Editing a minibinder against the ribonuclease VapC

The starting design is an 89-residue minibinder that lays two helices and a short intervening strand against its target, the ribonuclease VapC from Bacteroidota. All structures and binding changes here are computed rather than measured.

Target sequence: MIIVDTSVWIEYFKGNEHYRDVLPKYLKEKHVVAISAVFGELLQGVKNKREHEIIIGFWESLPKINEEELFIEAGKLFHEFKFYNSGVGLIDTYLLAAALKHDYALWSLDKKLNKAIDIIENKQIS

Starting design: SERTRFGLNALKALARGRQPLRVPSGESREEVDRAPAAHERLAALARRIPRMSREERLRLALEELREIYGAGSPEYRAVRELGARIARQ

This is the structural model for those sequences.
Amino acid sequence: MIIVDTSVWIEYFKGNEHYRDVLPKYLKEKHVVAISAVFGELLQGVKNKREHEIIIGFWESLPKINEEELFIEAGKLFHEFKFYNSGVGLIDTYLLAAALKHDYALWSLDKKLNKAIDIIENKQIS
Amino acid sequence: SERTRFGLNALKALARGRQPLRVPSGESREEVDRAPAAHERLAALARRIPRMSREERLRLALEELREIYGAGSPEYRAVRELGARIARQ
């Protein structure tokens, strides 16, 4: 299962060739889960009623991740990896905590979030 | 490169018995078209390997990444080198 970050959803809705081709394949294979933080951001940015209904349609049809205690887990993760040094926010750490807790992949175009992934992966090896 | 970074991260995650945290990415149209299958292969492997030893997890992960990247690719050479380093720890 894959958590798709706001940045990827935005490129998909814009019709970007790469994301227009790849994200629908994951959706058809039922690999995508929805998380409230991402869909809240998408709804915050809608321009009109049509965009609102499209985003709500995805939210209603996609499987939802269990978000119980995720902000607490995010706080623990943020402290453990010292993300205050890397400019990674609590919302980004929330997505990381969700991915780690459920053993899911996280897909993002955000350079800071991808760097945080690298930090987690490097520390757990050493 | 992004392909190399994905491969290194995927090997690390699979060695620990976890699904890779990153989604597979591609630079060509063919790679983009294959990304869902590559993801499913690695996810399926991640479900099978938690009961295995670290050595067995590394071996199977290297086999899957070899097929995804090709045995002769610079990306796979980097992955194999990391695998050898992990095996010595």

The binder's first helix forms salt bridges from Arg5 and Arg16 to target Asp118 and Glu121. Its middle segment runs beside target Leu106 and Trp107, and its second helix covers target Val22, Lys25 and Tyr26. This design is the first running best, and edits carry forward only when they improve predicted binding. Edited residues always belong to the binder.

Does Gln19→Trp + Val32→Ile outperform the running best? Gln19 hydrogen-bonds to target Asp103, and Val32 rests against target His18 and Val22.

Result: No, it is predicted to underperform. No reliable bound structure emerges, so contacts cannot explain why.

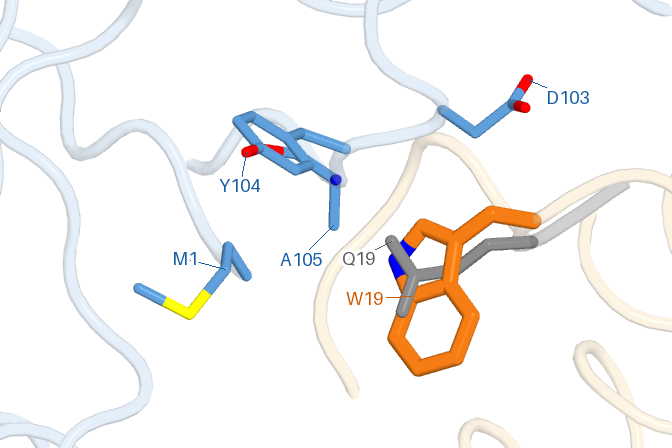
Gln19→Trp, with the old side chain gray, the new one orange, and target Met1, Asp103, Tyr104 and Ala105 blue. In every panel, a dashed line is a polar contact in that particular model; the text goes by what most predictions agree on, which may be fewer bonds.

Would Leu21→Asp + His39→Arg leave binding unaffected? Leu21 lies against target Ala99 and Ile117, and His39 against target Ile2 and Tyr26.

Result: No, predicted binding drops. The binder's placement becomes uncertain, perhaps because both edits bring charge to largely nonpolar surfaces.

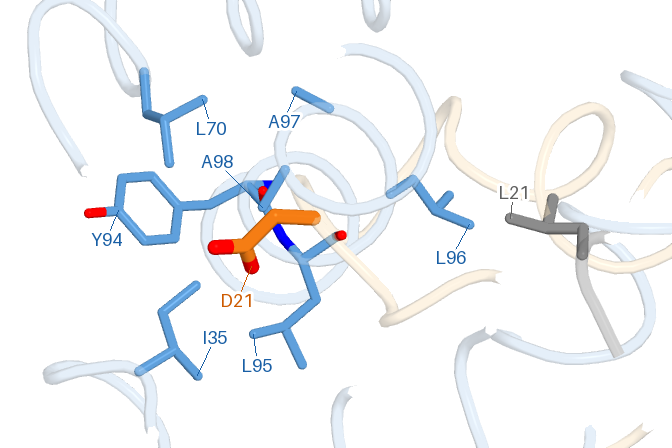
Leu21→Asp overlaid on the earlier pose, with target residues including Tyr94, Leu95 and Leu96.

What does Val23→Ser do to binding? Val23, on the strand, nestles among target Ile2, Tyr26 and Trp107.

Result: It impairs predicted binding. There is no dependable pose, but small, polar serine probably suits this hydrophobic patch poorly.

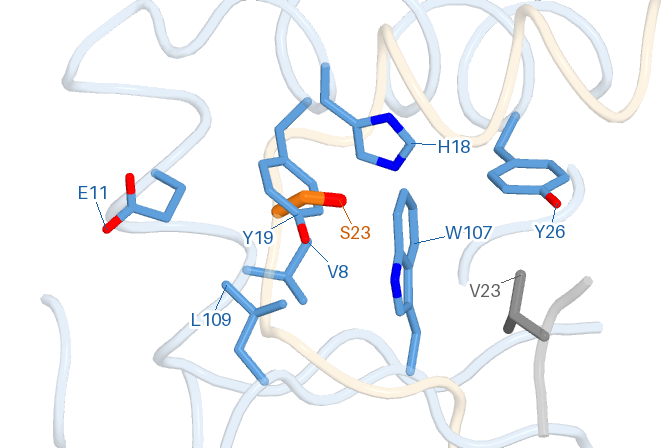
Val23→Ser overlaid on the earlier pose, with target residues including Tyr19, Tyr26 and Trp107.

Does Arg18→Ser + Gly26→His outperform the running best? Both sit in loops, Arg18 grazing target Leu100, Asp103 and Gln124, and Gly26 grazing target His18.

Result: No, it underperforms in the model. The complex is uncertain, and such light contacts offer no explanation.

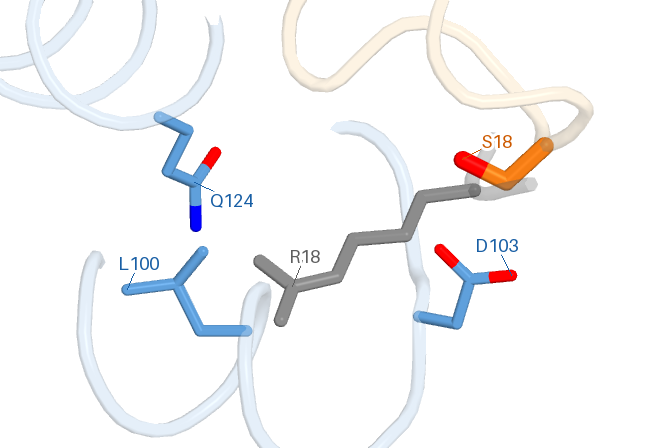
Arg18→Ser with target Leu100, Asp103 and Gln124.

Is it true that Arg22→Gln would leave binding unaffected? This strand arginine touches target Asn114 and Ile117 and forms a salt bridge with Asp118.

Result: No, predicted binding rises. Gln22 hydrogen-bonds to target Asn114 and still touches Ile117, while binder Arg18 gains a salt bridge to target Glu121. These gains apparently outweigh the lost bridge, and the edit carries forward.

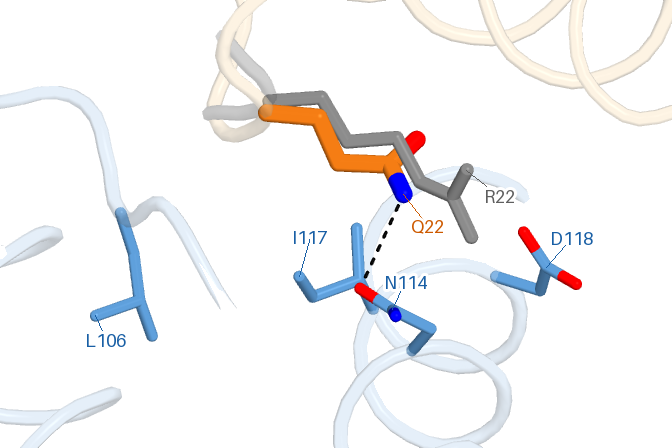
Arg22→Gln with target Leu106, Asn114, Ile117 and Asp118.

What does Pro24→Phe + Ala43→Lys do to binding? Pro24, on the strand, only brushes target Tyr26, and Ala43, on the second helix, has no lasting contact.

Result: It greatly enhances predicted binding. The binder shifts, and Phe24 settles against target Ile2, Ala105, Leu106 and Trp107, pairing its backbone with Leu106 and Ser108. Lys43 hydrogen-bonds to the backbone of target Asp103. Phenylalanine offers an aromatic ring and the backbone NH that proline lacks, which plausibly helps, though neither edit is tested alone. Both carry forward.

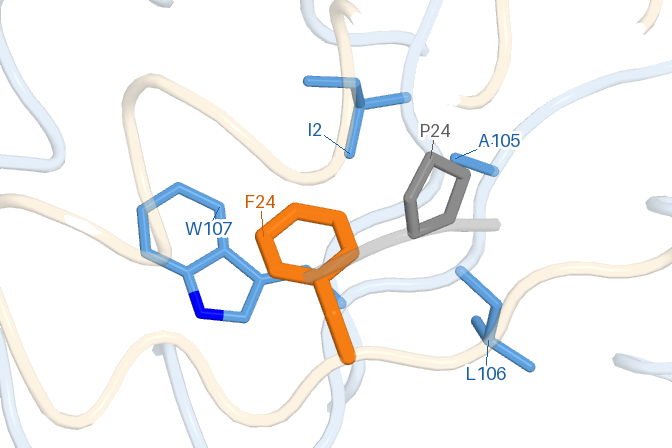
Pro24→Phe with target Ile2, Ala105, Leu106 and Trp107, the old binder overlaid on the new pose.

Does Glu27→Arg + Arg29→Glu outperform the running best? Loop residue Glu27 skims target His18, Tyr19, Leu109 and Lys111, while Arg29, on the second helix, now leans on target Val22.

Result: No, it is predicted to underperform. The pose shifts, Arg27 only grazes target His18, and Glu29 has no steady partner. Losing Arg29's packing may contribute.

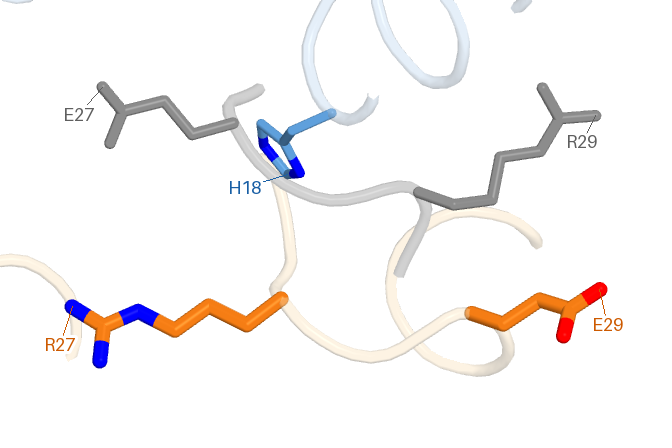
Glu27→Arg + Arg29→Glu with target His18, the old binder overlaid on the new pose.

Would Gly26→Ala + Arg29→Glu leave binding unaffected? Gly26's backbone now hydrogen-bonds to target His18, and Arg29 touches target Val22.

Result: No, predicted binding drops sharply. Ala26 keeps the bond, but Glu29 again loses contact and the binder moves. Suspicion falls on the shared charge reversal, though it is never isolated.

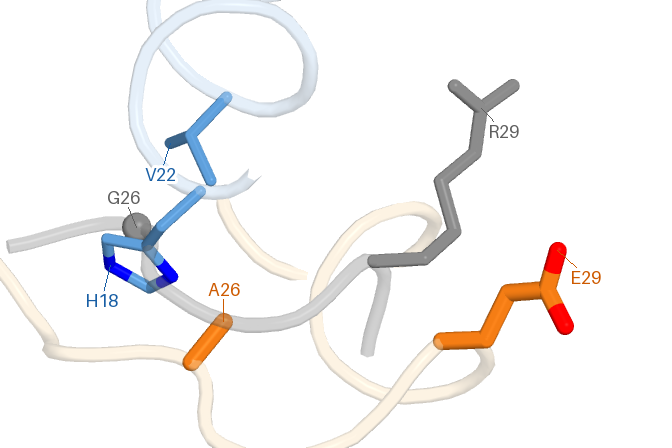
Gly26→Ala + Arg29→Glu with target His18 and Val22, the old binder overlaid on the new pose.

What does Glu27→Arg + Pro36→Leu do to binding? Glu27 makes glancing contacts around target His18, and Pro36, in the second helix, touches target Ile2.

Result: It enhances modelled binding. Arg27 lies against target His18 and hydrogen-bonds to it, while Leu36 covers target Ile2 and Tyr26. Binder Arg29 also reaches target Lys25 and Tyr26. Leucine may improve packing and steady the helix, but the credit cannot be divided. Both edits carry forward.

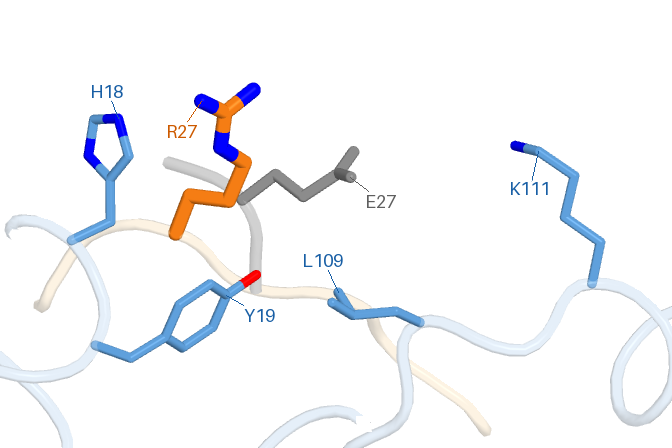
Glu27→Arg with target His18, Tyr19, Leu109 and Lys111.

Does Leu21→Tyr + Phe24→Val outperform the running best? Leu21 sits among target Ala99, Leu100 and Ile117, and Phe24 spans target Ile2 and Ala105 through Trp107.

Result: No, it is predicted to fall far short. Val24 keeps the backbone pairing but packs only against target Trp107. Tyr21 meets target Leu96, Leu100, Ile117 and Ile120. Backbone pairing may be insufficient without the ring's coverage, though tyrosine's bulk could also hurt.

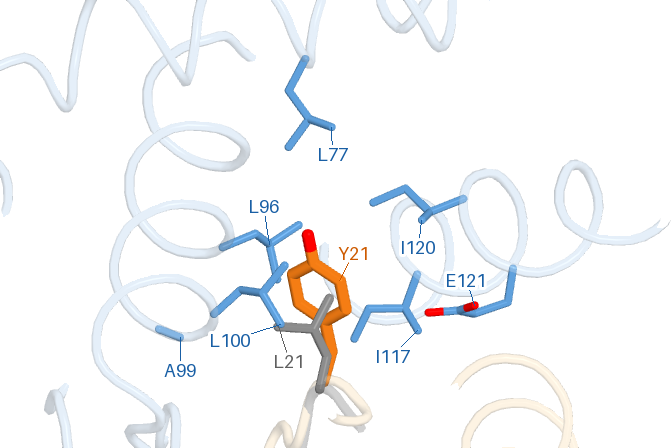
Leu21→Tyr with target residues including Leu96, Leu100, Ile117 and Ile120.

Is it true that Arg27→Lys would leave binding unaffected? Arg27 touches and hydrogen-bonds to target His18.

Result: Yes, predicted binding is essentially unaffected. Lys27 lies along target His18 and Tyr19, suggesting that either long, positive side chain serves. The running best keeps arginine.

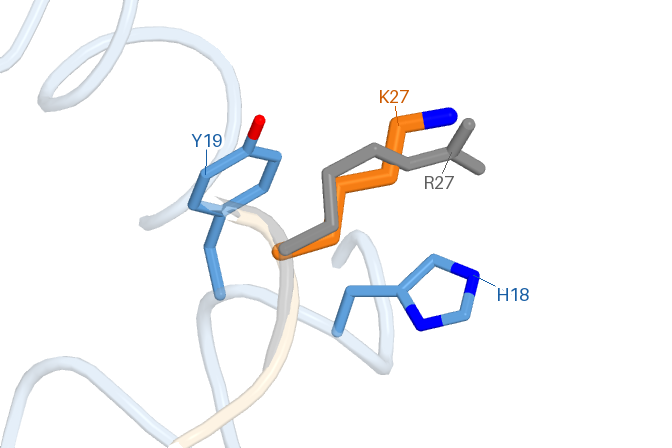
Arg27→Lys with target His18 and Tyr19.

What does Arg5→Leu + Arg18→Glu do to binding? Arg5 touches target Asn114 and pairs with Asp118, while Arg18 pairs with target Glu121.

Result: It severely impairs predicted binding. Leu5 finds no steady partner, Glu18 merely brushes target Gln124, and binder Asn9 loses its hydrogen bond to target Asp118. This acidic stretch probably needs positive partners.

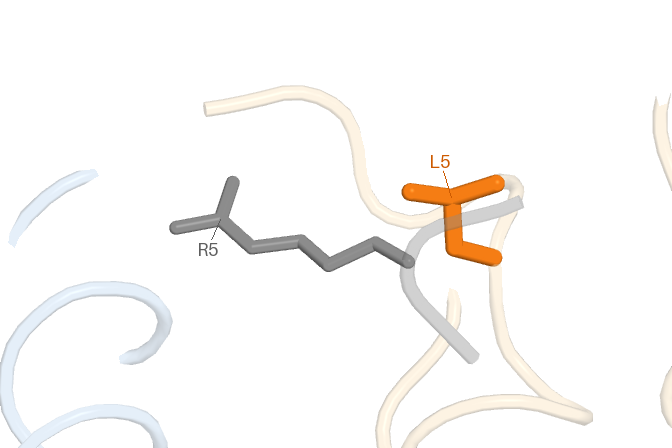
Arg5→Leu, the old binder overlaid on the new pose, with no target residue close enough to draw.

Does Ala13→Leu + Leu36→Val outperform the running best? Ala13, on the first helix, grazes target Glu121, and Leu36 covers target Ile2 and Tyr26.

Result: No, its computed binding is far weaker. Val36 keeps the same partners and Leu13 reaches target Glu121 and Ile125, but binder Arg5 and Asn9 lose packing. Leucine may crowd the first helix's interface, or valine may suit the second helix poorly.

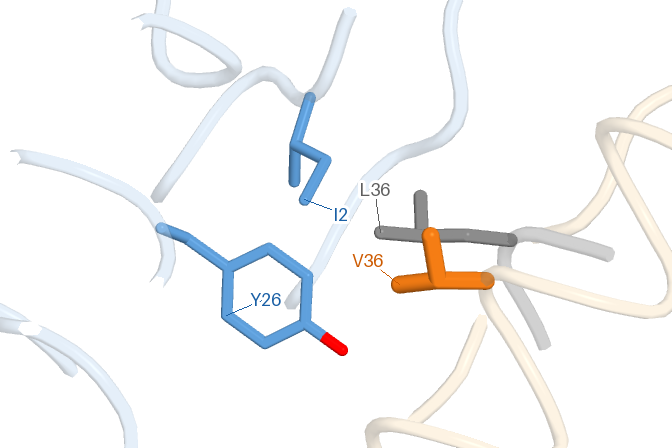
Leu36→Val with target Ile2 and Tyr26.

Would Arg27→Lys + Asp33→Phe leave binding unaffected? Arg27 engages target His18, while Asp33, on the second helix, forms a salt bridge with target Lys25 and a hydrogen bond with Tyr26.

Result: No, predicted binding drops. Lys27 again meets target His18 and Tyr19, but Phe33 only skims target Tyr26. Since the lysine edit alone is neutral, losing aspartate's polar bonds is the likely cause.

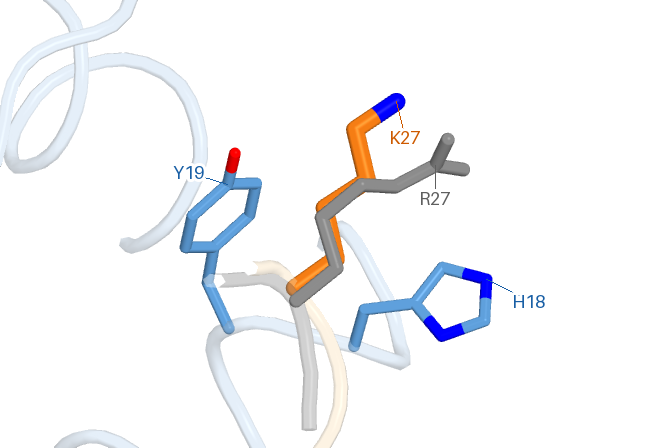
Arg27→Lys beside target His18 and Tyr19.

What does Lys43→Arg do to binding? Lys43 rests against target Asp103.

Result: It leaves predicted binding about the same. Arg43 makes the same contact, presumably because it is similarly long and positive. Lysine stays.

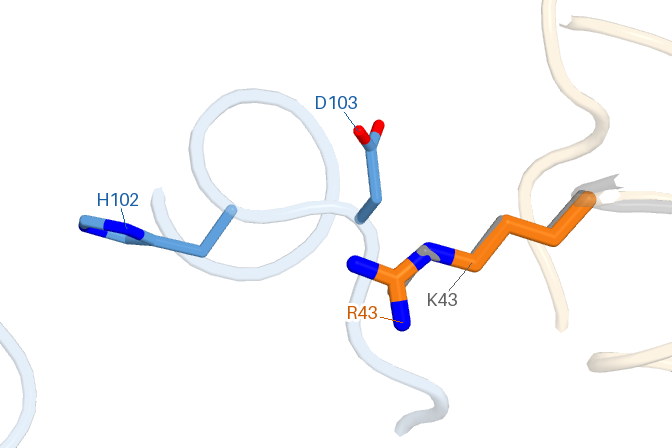
Lys43→Arg with target His102 and Asp103.

Does Ser28→Phe + Gln89→Trp outperform the running best? Loop residue Ser28 brushes target Val22, and terminal Gln89 brushes target Ile125.

Result: No, it is predicted to underperform by far. Neither ring finds steady contact, the pose shifts, and binder Arg16 and Arg18 lose their bridges to target Glu121. The harm seems indirect.

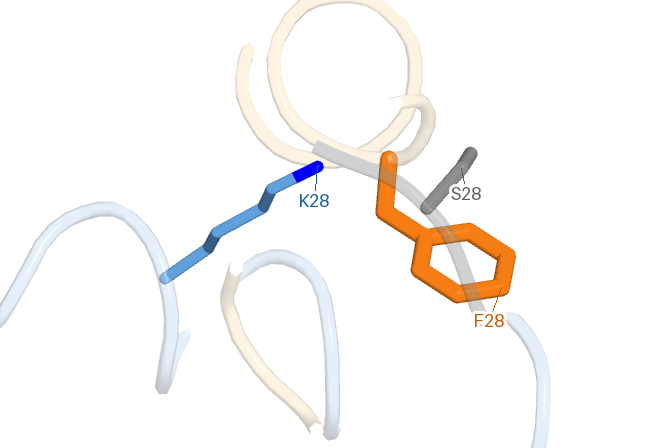
Ser28→Phe with target Lys28, the old binder overlaid on the new pose.

Would Asn9→Lys + Lys12→Val leave binding unaffected? On the first helix, Asn9 touches target Ile117 and Glu121 and hydrogen-bonds to Asp118. Lys12 touches target Glu121 and Ile125 and hydrogen-bonds to Asn122.

Result: No, predicted binding drops steeply. Lys9 gains a salt bridge to target Asp118, but Val12 retains only target Ile125, and binder Arg16 and Arg18 lose their bridges. The new charge pair apparently cannot replace the wider network.

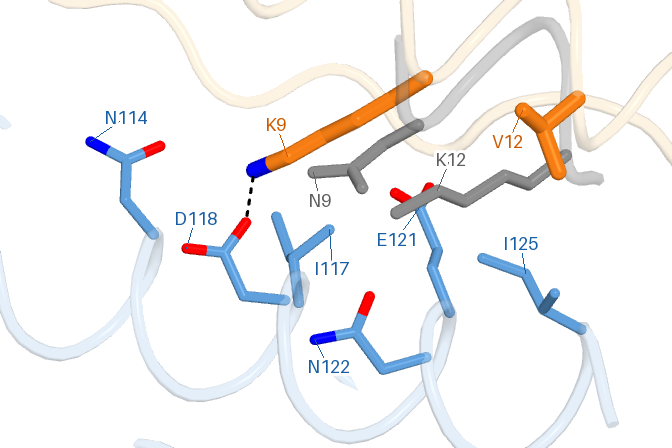
Asn9→Lys + Lys12→Val with target residues including Asp118, Glu121, Asn122 and Ile125.

What does Asn9→Leu + Leu21→Glu do to binding? Asn9 hydrogen-bonds to target Asp118, and Leu21 sits among target Ala99, Leu100 and Ile117.

Result: It greatly impairs modelled binding. No trustworthy pose remains. Both edits plausibly mismatch their surroundings, with leucine facing a charge and glutamate facing a hydrophobic patch.

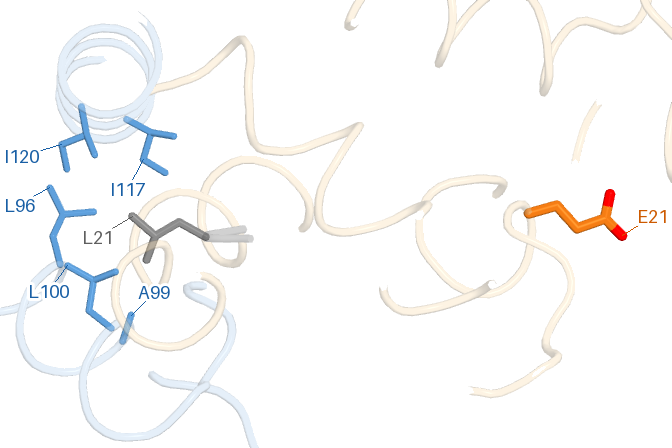
Leu21→Glu overlaid on the earlier pose, with target Leu96, Ala99, Leu100, Ile117 and Ile120.

Does Arg5→Glu + Lys12→Asp outperform the running best? Arg5 pairs with target Asp118, and Lys12 meets target Glu121, Asn122 and Ile125.

Result: No, predicted binding is far weaker. Glu5 sits near the like-charged target Asp118, and Asp12 keeps only target Ile125. Repulsion probably compounds the lost bonds.

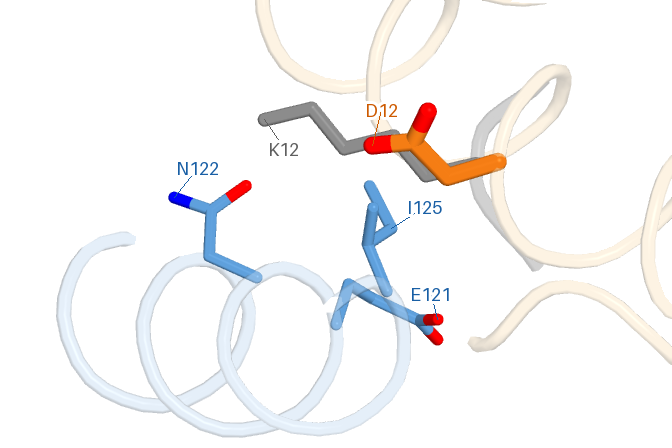
Lys12→Asp with target Glu121, Asn122 and Ile125.

The overall best design carries Arg22→Gln + Pro24→Phe + Glu27→Arg + Pro36→Leu + Ala43→Lys. Its interface is confidently modelled, and it is predicted to bind far better than the start.

Final design: SERTRFGLNALKALARGRQPLQVFSGRSREEVDRALAAHERLKALARRIPRMSREERLRLALEELREIYGAGSPEYRAVRELGARIARQ

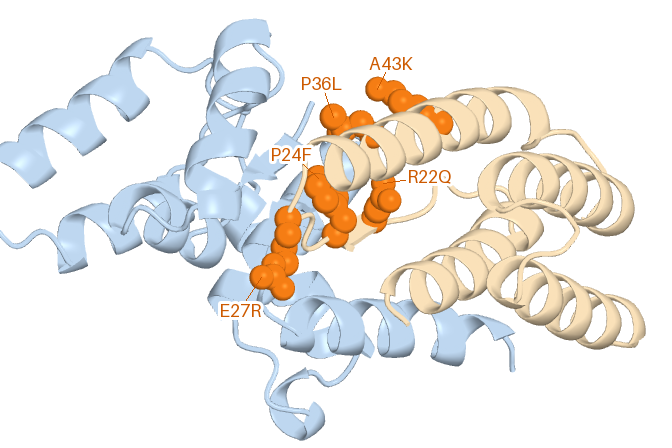
The final complex, with the target pale blue, the binder pale orange and side chains that differ from the start as orange spheres.

At the centre of the interface, the predictions favor a binder strand that pairs with target Leu106 and Ser108, with neutral, polar Gln22 among hydrophobic Leu21, Val23 and aromatic Phe24. Toward target Asp118, Glu121 and Asn122, they favor positive side chains at binder positions 5, 12, 16 and 18, supported by hydrogen-bonding Asn9. Around target Ile2, Lys25 and Tyr26, they favor the binder's long Arg29, acidic Asp33 and nonpolar Leu36. Either arginine or lysine serves at binder positions 27 and 43.

The predictions disfavor polar or charged residues on the hydrophobic patches, a small side chain at binder position 24, acids at position 29 or facing the target's acidic helix, and added bulk at lightly touching edges. Most of these warnings come from paired edits, so they are less certain for any single position.